# Antibody mutations against a cyanobacterial putative nucleotidyltransferase

Target, a putative nucleotidyltransferase from Cyanophyceae (possibly one domain): MSSLILSRQLQQTLKQLKQQLQNTYQDQLVNLILFGSQARGDAEPDSDVDILVILAKDVNPVAEIKHNNPLISGLSLETDQLINCIYLSEKDWHHLKTPLLQNIRKEGIFV

Starting antibody Fv, numbered sequentially along each chain: VH: EVQLQQSGPELVKPGASVKMSCKASGYTFTSDEANWVKQSHGKSLEWIGRINPLIGDTFYNQKFKGKATLTVDKSSRTAHMELRSLTSADSALYFCVRPGPGDDHAFAYWGQGTTVTVSS VL: DILLTQSPAILSVSPGERVSFSCRASQSYEYNAHWYQQRTNGSPRLVIKYVSTLESGIPSRFSGSGSGTDFTLSINSVESEDIADYYCQQSPLALTTFGGGTKLEIK

A model of the two together, with the target as the first chain:
């Protein structure tokens, strides 16, 4: 049984991301969840940083991606990491049972 | 199976500070936020705050800012809460709590509680 | 601040009866209501999450409902093991608040 230890660089990236998304969404930001290889502990040095963003509102994923593109692109460039965010309403997070979401529930790390 | 084991009861004098602990087992400590809840003799439950063990940020109930300080020790998988400037109003049972998988504030896991008694 | 009001303070029913616990919130956060059971000398136990989702391991006689500012926990047919205090919780966004509790007694 090994504890997952995230690099200092990744921890700083996640902290910056969380703060910037809190500025954007304020009380609507419910949670950020790190998933994928970074959360499983099998990431390569150039692996993407995969984030689920849970919002307390109805979500149009395309609109949220467009809205956040400057923030995400800027932070990705600054940190030399490819940050991918997907956006979901809190309601859908708790009710949808897709394979992706079930994997995130099992393996995700709350930020 | 997730278990939260809290430190033992504390008898302290007014004006003192107390620091209690909560050790998690059965899952990765850094994947879940540690929360703390006060239960007074009137049976009321009050949420104190939470700490994210991954990035170390905290969020407090306004009522407990300045009273409670939350920290984590990743190496020992232990969350701590310090209460300062104790008065008789701080005498209570204190729980550490954590949400279940995929939940954010639905607290599936509760420690056994730490009793704090403040007596002059 | 969100204020949660639970009523009544005490419910006294016979075995096999249906009982309902009421929780009223000062603001509407209709999705983030949760319910806990606390037996004497025990820690709270999650029963219902997100208004109506039954927690794993909880008997199916428990159910939850509600909308707006009004939320209800129900036990379809009360058993002696259900004697406990029951608390509602609202946890919208970054805040968590508990109700004052309702004690269930069995006649």

All structures and outcomes here were computed, and none reflects a measured affinity.

## Step 1: heavy S to Y at position 31, N to H at 52 and D to G at 103

Predicted binding was reduced relative to the starting design, which remained the reference. In CDR-H2, heavy N52 had hydrogen-bonded to the backbone of target F110 and V111, while heavy S31 and D103 only grazed the target. The variant could not be placed reliably. Larger rings may have crowded the target's C-terminal loop.

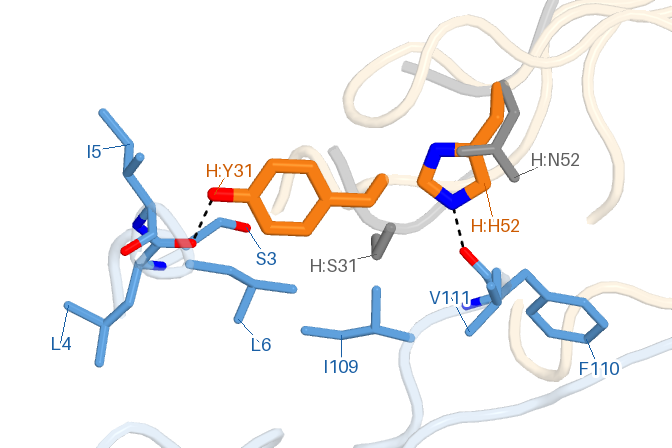
Heavy mutations at 31 and 52 near target I109, F110 and V111, with old side chains gray, new ones orange and target residues blue. Dashes in these pictures mark polar contacts in a single prediction; the discussion ignores those that don't recur across predictions.

## Step 2: heavy S to D at position 31 and I to V at 55; light Y to L at 50

Predicted affinity decreased. Heavy I55 had rested against target K15 and V111, and light Y50 had packed against and hydrogen-bonded to target H94. Valine is shorter and leucine has no hydroxyl, so both contacts may have suffered, but the modelled complex was too uncertain to tell.

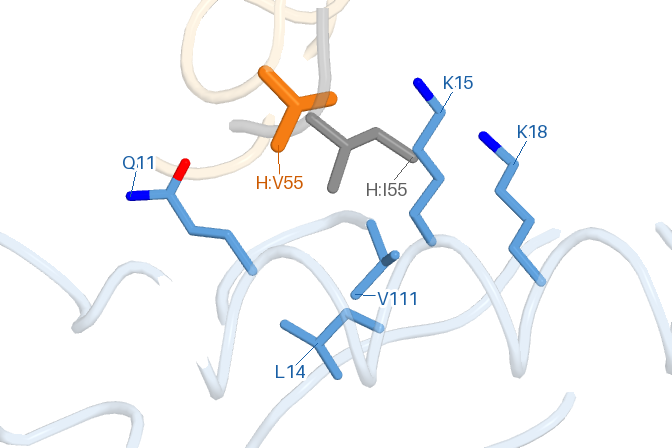
Heavy I to V at 55, overlaid on the earlier pose near target K15 and V111.

## Step 3: heavy F to S at position 29, P to R at 101 and D to P at 104

This variant outperformed the reference in silico and replaced it. In CDR-H3, heavy P101 had only brushed target R105, whereas arginine hydrogen-bonded to the backbone of target R105, K106 and G108. Heavy D104 had hydrogen-bonded to target N31 but lay near the like-charged target E90. Proline packed against N31 instead, plausibly relieving repulsion.

Heavy position 29 made no lasting contact either way. Heavy E33 gained a salt bridge to target K18, and heavy N52 lost its bond to target F110.

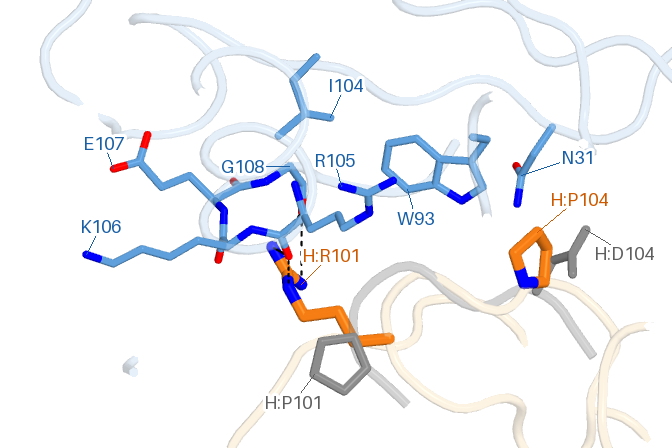
Heavy mutations at 101 and 104 with target N31, R105, K106 and G108.

## Step 4: heavy I to W at position 55; light P to I at 92

Predicted affinity fell sharply, and no dependable pose emerged. Light P92 had made no regular contact, so suspicion fell on heavy position 55, where tryptophan may have been too bulky to lie against target K15 and V111.

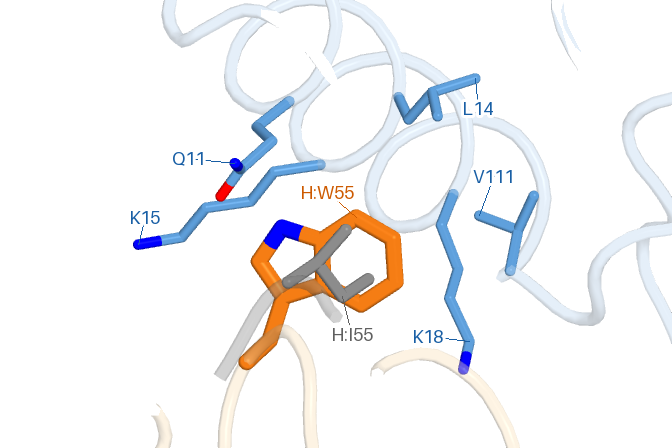
Heavy I to W at 55 near target K15 and V111.

## Step 5: heavy L to Q at position 54, I to Y at 55 and R to Q at 101

Predicted binding was greatly reduced. Heavy L54 and I55 had offered nonpolar surfaces to target L6, K15 and V111, and heavy R101 had supplied backbone hydrogen bonds. All three contacts were put at risk together, and without a reliable structure their shares could not be separated.

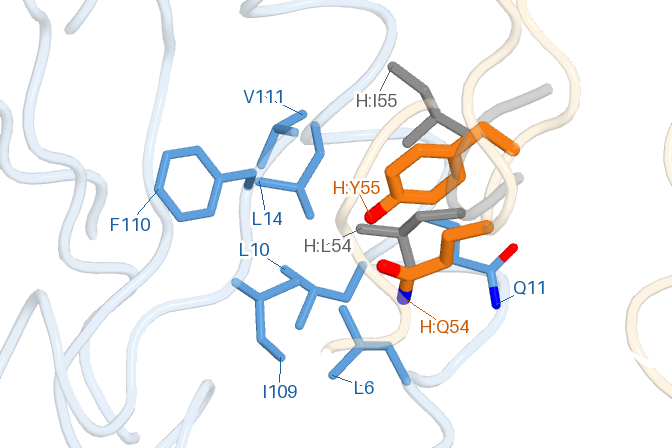
Heavy mutations at 54 and 55, overlaid on the earlier pose near target L6 and V111.

## Step 6: heavy I to R at position 55 and G to M at 102; light Y to Q at 50

The variant underperformed in silico and adopted a different pose. Heavy R55 left target K15 and V111 to pack against target H94, K97 and R105 and hydrogen-bond to the W93 backbone, which brought it near the like charge of R105. Heavy G102 had bonded to target W93, whereas methionine lay against target L29 and V30. Light position 50 exchanged packing on target E90 and H94 for a glancing contact with target K18. The new contacts apparently did not repay those lost.

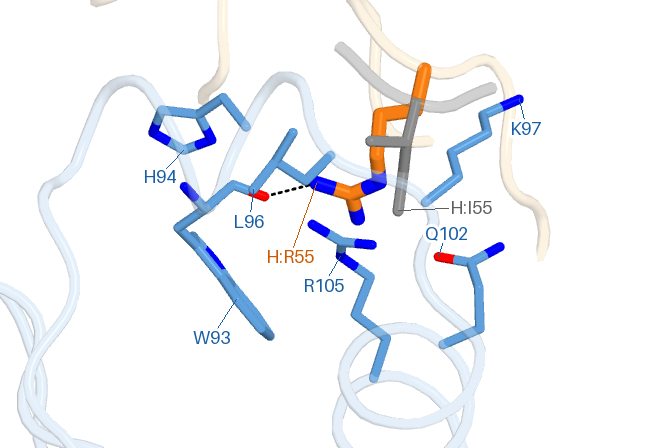
Heavy I to R at 55 near target W93, H94 and R105, with the old binder overlaid on the new pose.

## Step 7: heavy T to D at position 30, L to K at 54 and D to A at 57

A large decrease in predicted affinity followed, with no trustworthy pose. Heavy T30 had lacked a stable contact. Alanine could not keep the salt bridge from heavy D57 to target K18, and lysine put a charge where heavy L54 had packed against target L6. Either could have been costly.

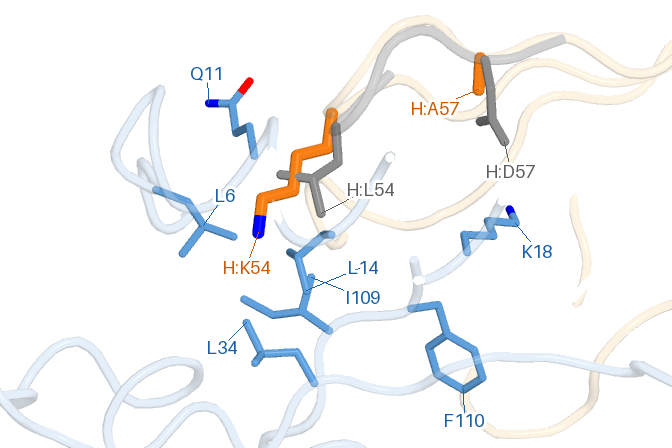
Heavy mutations at 54 and 57, overlaid on the earlier pose near target L6 and K18.

## Step 8: heavy H to R at position 105; light P to R at 92

Predicted affinity rose strongly, and both mutations entered the reference. Heavy H105 had merely skimmed target V30, but arginine hydrogen-bonded to target N31. In CDR-L3, light R92 reached the backbone of target D27, where proline had made no lasting contact. Long hydrogen-bond donors seemed to suit this strand and the loop before it.

The pose also shifted. Heavy T30, L54 and I55 gained packing on target S3, I109 and L14, respectively, while heavy N52 lost its bond to target V111 and heavy R101 its bonds to target R105 and G108.

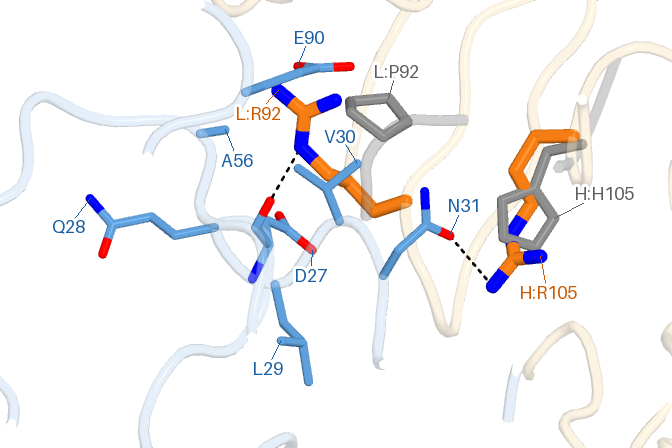
Light R92 and heavy R105 near target D27, V30 and N31, with the old binder overlaid on the new pose.

## Step 9: heavy Y to H at position 27; light A to H at 94

Predicted binding was reduced. Heavy Y27 had hydrogen-bonded to the backbone of target M1, a contact the shorter histidine lost. Light H94, like alanine, only grazed target Q22. The pose moved, exchanging several other contacts, so the lost bond was just one possible cause.

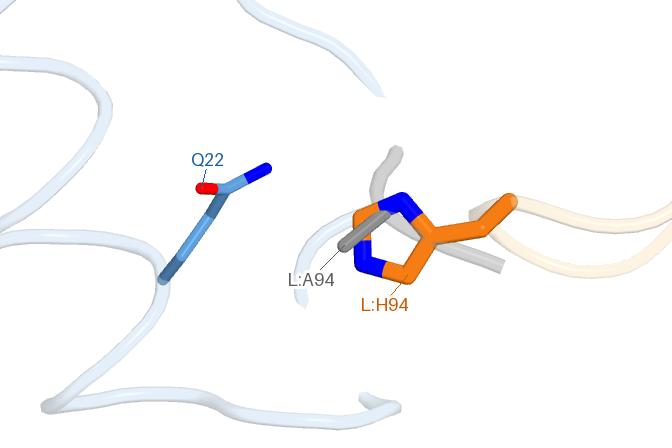
Light A to H at 94 beside target Q22.

## Step 10: heavy I to E at position 55 and G to Y at 102

Predicted affinity decreased steeply, and the pose became uncertain. Heavy I55 had packed against target Q11, L14 and K15 on one helix. Despite the nearby lysine, glutamate may have suited this patch poorly. Tyrosine also added bulk where heavy G102 had just brushed target F110.

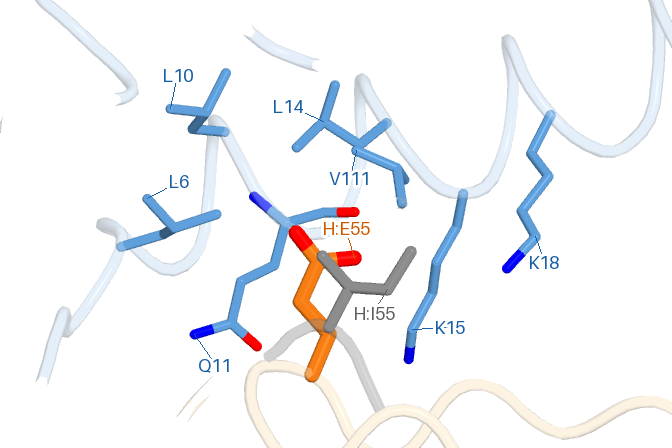
Heavy I to E at 55, overlaid on the earlier pose near target Q11, L14 and K15.

## Step 11: heavy T to N at position 30 and D to P at 32

Predicted binding was improved, making this the new reference. In CDR-H1, heavy T30 had contacted target S3 and L4. Asparagine instead hydrogen-bonded to the target G108 backbone, packed against I109 and F110, and paired its own backbone with that of F110.

Heavy P32 touched target F110 lightly, where aspartate had made no stable contact, and may have helped shape the loop. Together these changes apparently outweighed the packing lost by heavy S31 and L54.

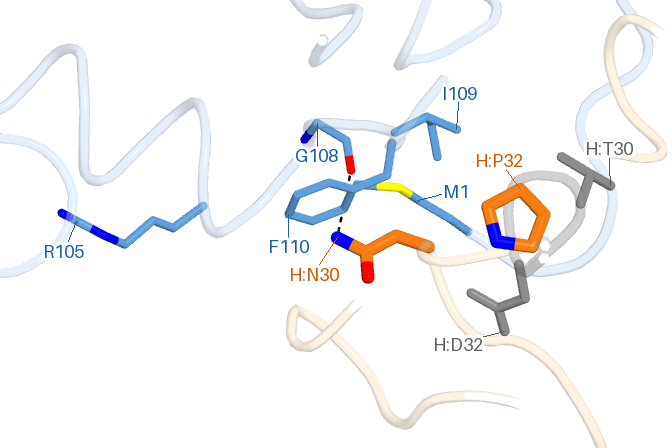
Heavy mutations at 30 and 32 near target G108, I109 and F110, with the old binder overlaid on the new pose.

## Step 12: heavy F to Y at position 59 and G to V at 102; light Y to F at 29

The variant badly underperformed in silico. Heavy Y59 kept its packing on target K18 and Q22 and added a hydrogen bond to Q22, while heavy V102 gained packing on target R105. However, light position 29 lost its hydroxyl and its bond to target D27, and heavy N30 lost its packing and backbone pairing with target F110. Those losses probably mattered more than the gains.

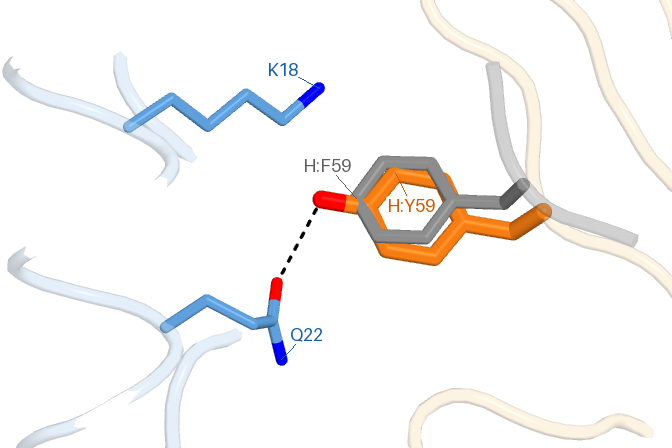
Heavy F to Y at 59 with target K18 and Q22.

## Step 13: heavy N to L at position 30; light Y to S at 50 and A to Q at 94

Predicted affinity fell. Heavy L30 packed against target G108 and I109 but made neither of the hydrogen bonds seen with asparagine. Light S50 no longer reached target H94. Light Q94 gained a bond to the target L29 backbone, but the pose shifted and heavy E33 lost its salt bridge to target K18, suggesting a poor trade overall.

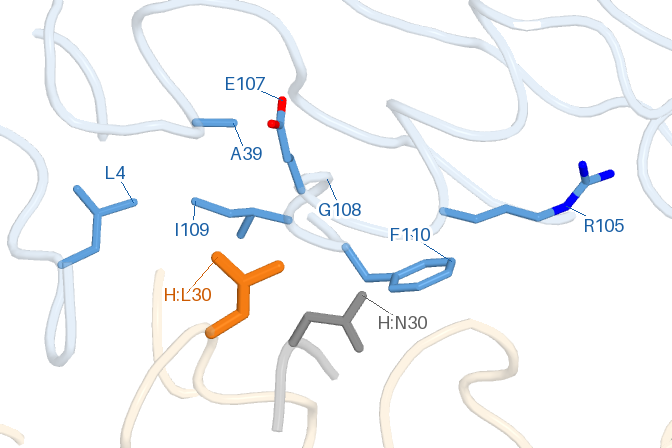
Heavy N to L at 30 near target G108, I109 and F110.

## Step 14: heavy S to N at position 31 and P to L at 53; light L to A at 93

Predicted binding was reduced. Heavy N31 packed more fully against target F110 than serine had, and heavy position 53 still made no regular contact. Light L93 had covered target K18 and L29, whereas alanine met target D27 and Q28. Heavy F59 also left target K18, so poorer packing around that lysine may have offset the gains.

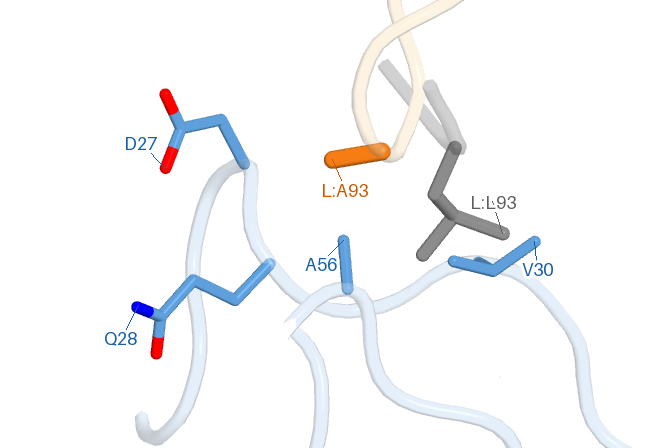
Light L to A at 93 near target D27 and Q28, with the old binder overlaid on the new pose.

## Step 15: heavy S to R at position 31 and I to T at 55; light A to P at 94

Predicted affinity dropped greatly, leaving no credible pose. Heavy S31 and light A94 had made only marginal contacts, but heavy I55 had packed against target Q11, L14, K15 and V111. The smaller, more polar threonine may have filled that site poorly, although the other mutations could also have contributed.

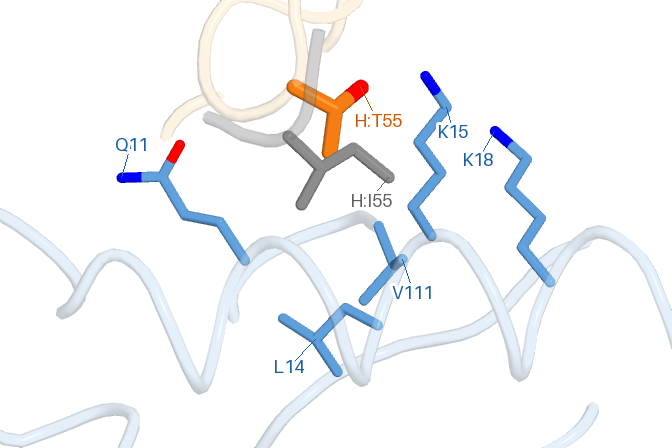
Heavy I to T at 55 near target L14, K15 and V111.

## Step 16: heavy N to I at position 52; light R to I at 92

Predicted binding was much reduced, and the complex could not be modelled with confidence. Isoleucine's side chain could not replace the hydrogen bond from light R92 to the target D27 backbone. Heavy N52 had only skimmed target K18, F110 and V111, so its role was unclear.

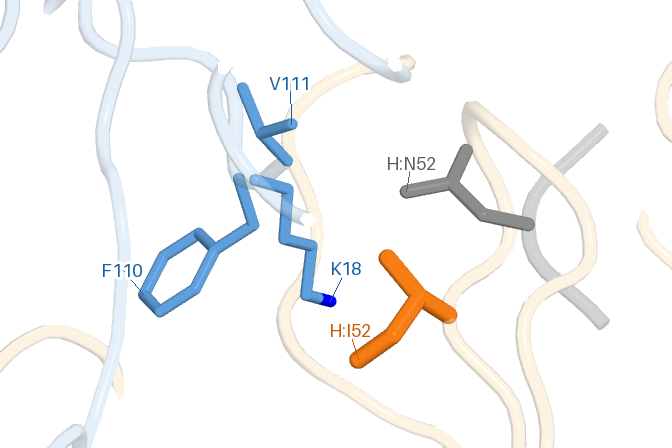
Heavy N to I at 52 near target K18, F110 and V111.

## Step 17: heavy T to S at position 28 and N to D at 52

Predicted affinity decreased markedly. Heavy position 28 lost its packing on target S2, while heavy D52 kept the same faint contacts as asparagine. Heavy N30 lost its packing on target I109 and its bonds to target G108 and F110. That was a likely cause, though the local contacts did not explain why it happened.

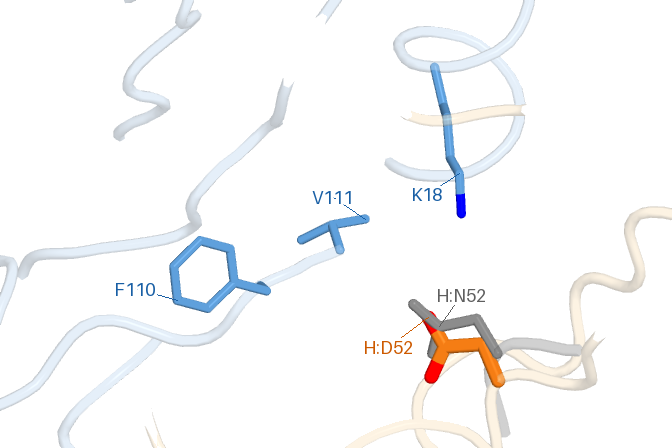
Heavy N to D at 52 near target K18, F110 and V111.

## What the predictions favor against this target

The best design came from step 11, with a confidently modelled interface and far higher predicted affinity than the start. It carried heavy S29, N30, P32, R101, P104 and R105, and light R92.

Final sequence: VH: EVQLQQSGPELVKPGASVKMSCKASGYTSNSPEANWVKQSHGKSLEWIGRINPLIGDTFYNQKFKGKATLTVDKSSRTAHMELRSLTSADSALYFCVRPGRGDPRAFAYWGQGTTVTVSS VL: DILLTQSPAILSVSPGERVSFSCRASQSYEYNAHWYQQRTNGSPRLVIKYVSTLESGIPSRFSGSGSGTDFTLSINSVESEDIADYYCQQSRLALTTFGGGTKLEIK

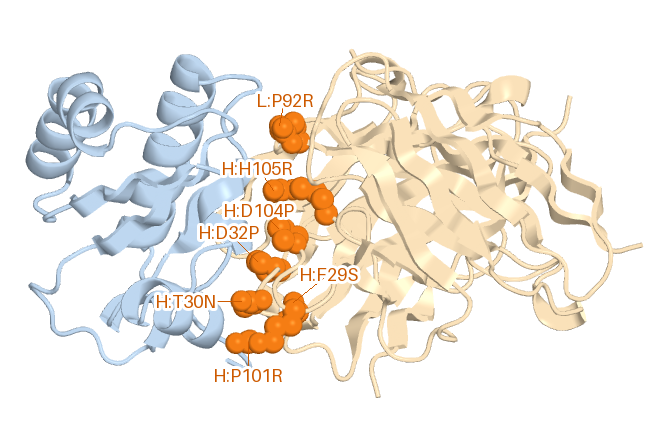
The final complex, with the target pale blue, the binder pale orange and side chains that differ from the start as orange spheres.

The predictions favored hydrogen-bond donors facing exposed target backbone: heavy N30 at target G108 and F110, heavy R101 at target K106, heavy R105 at target V30 and the neighboring N31, and light R92 at target D27.

On the target helix from Q11 to Q22, they favored a medium-sized nonpolar side chain at heavy 55, with acidic heavy E33 and D57 pairing with target K18, and heavy F59 and light L93 packing around it. Light-chain tyrosines completed the interface, with Y29 bonding to target D27 and Y31 and Y50 lying against target H94.

The predictions argued against replacing heavy I55 or N52, enlarging heavy G102, removing light Y29 or Y50, or keeping an acid at heavy 104 near target E90. Every mutation arrived with others, so these preferences are inferences from combinations.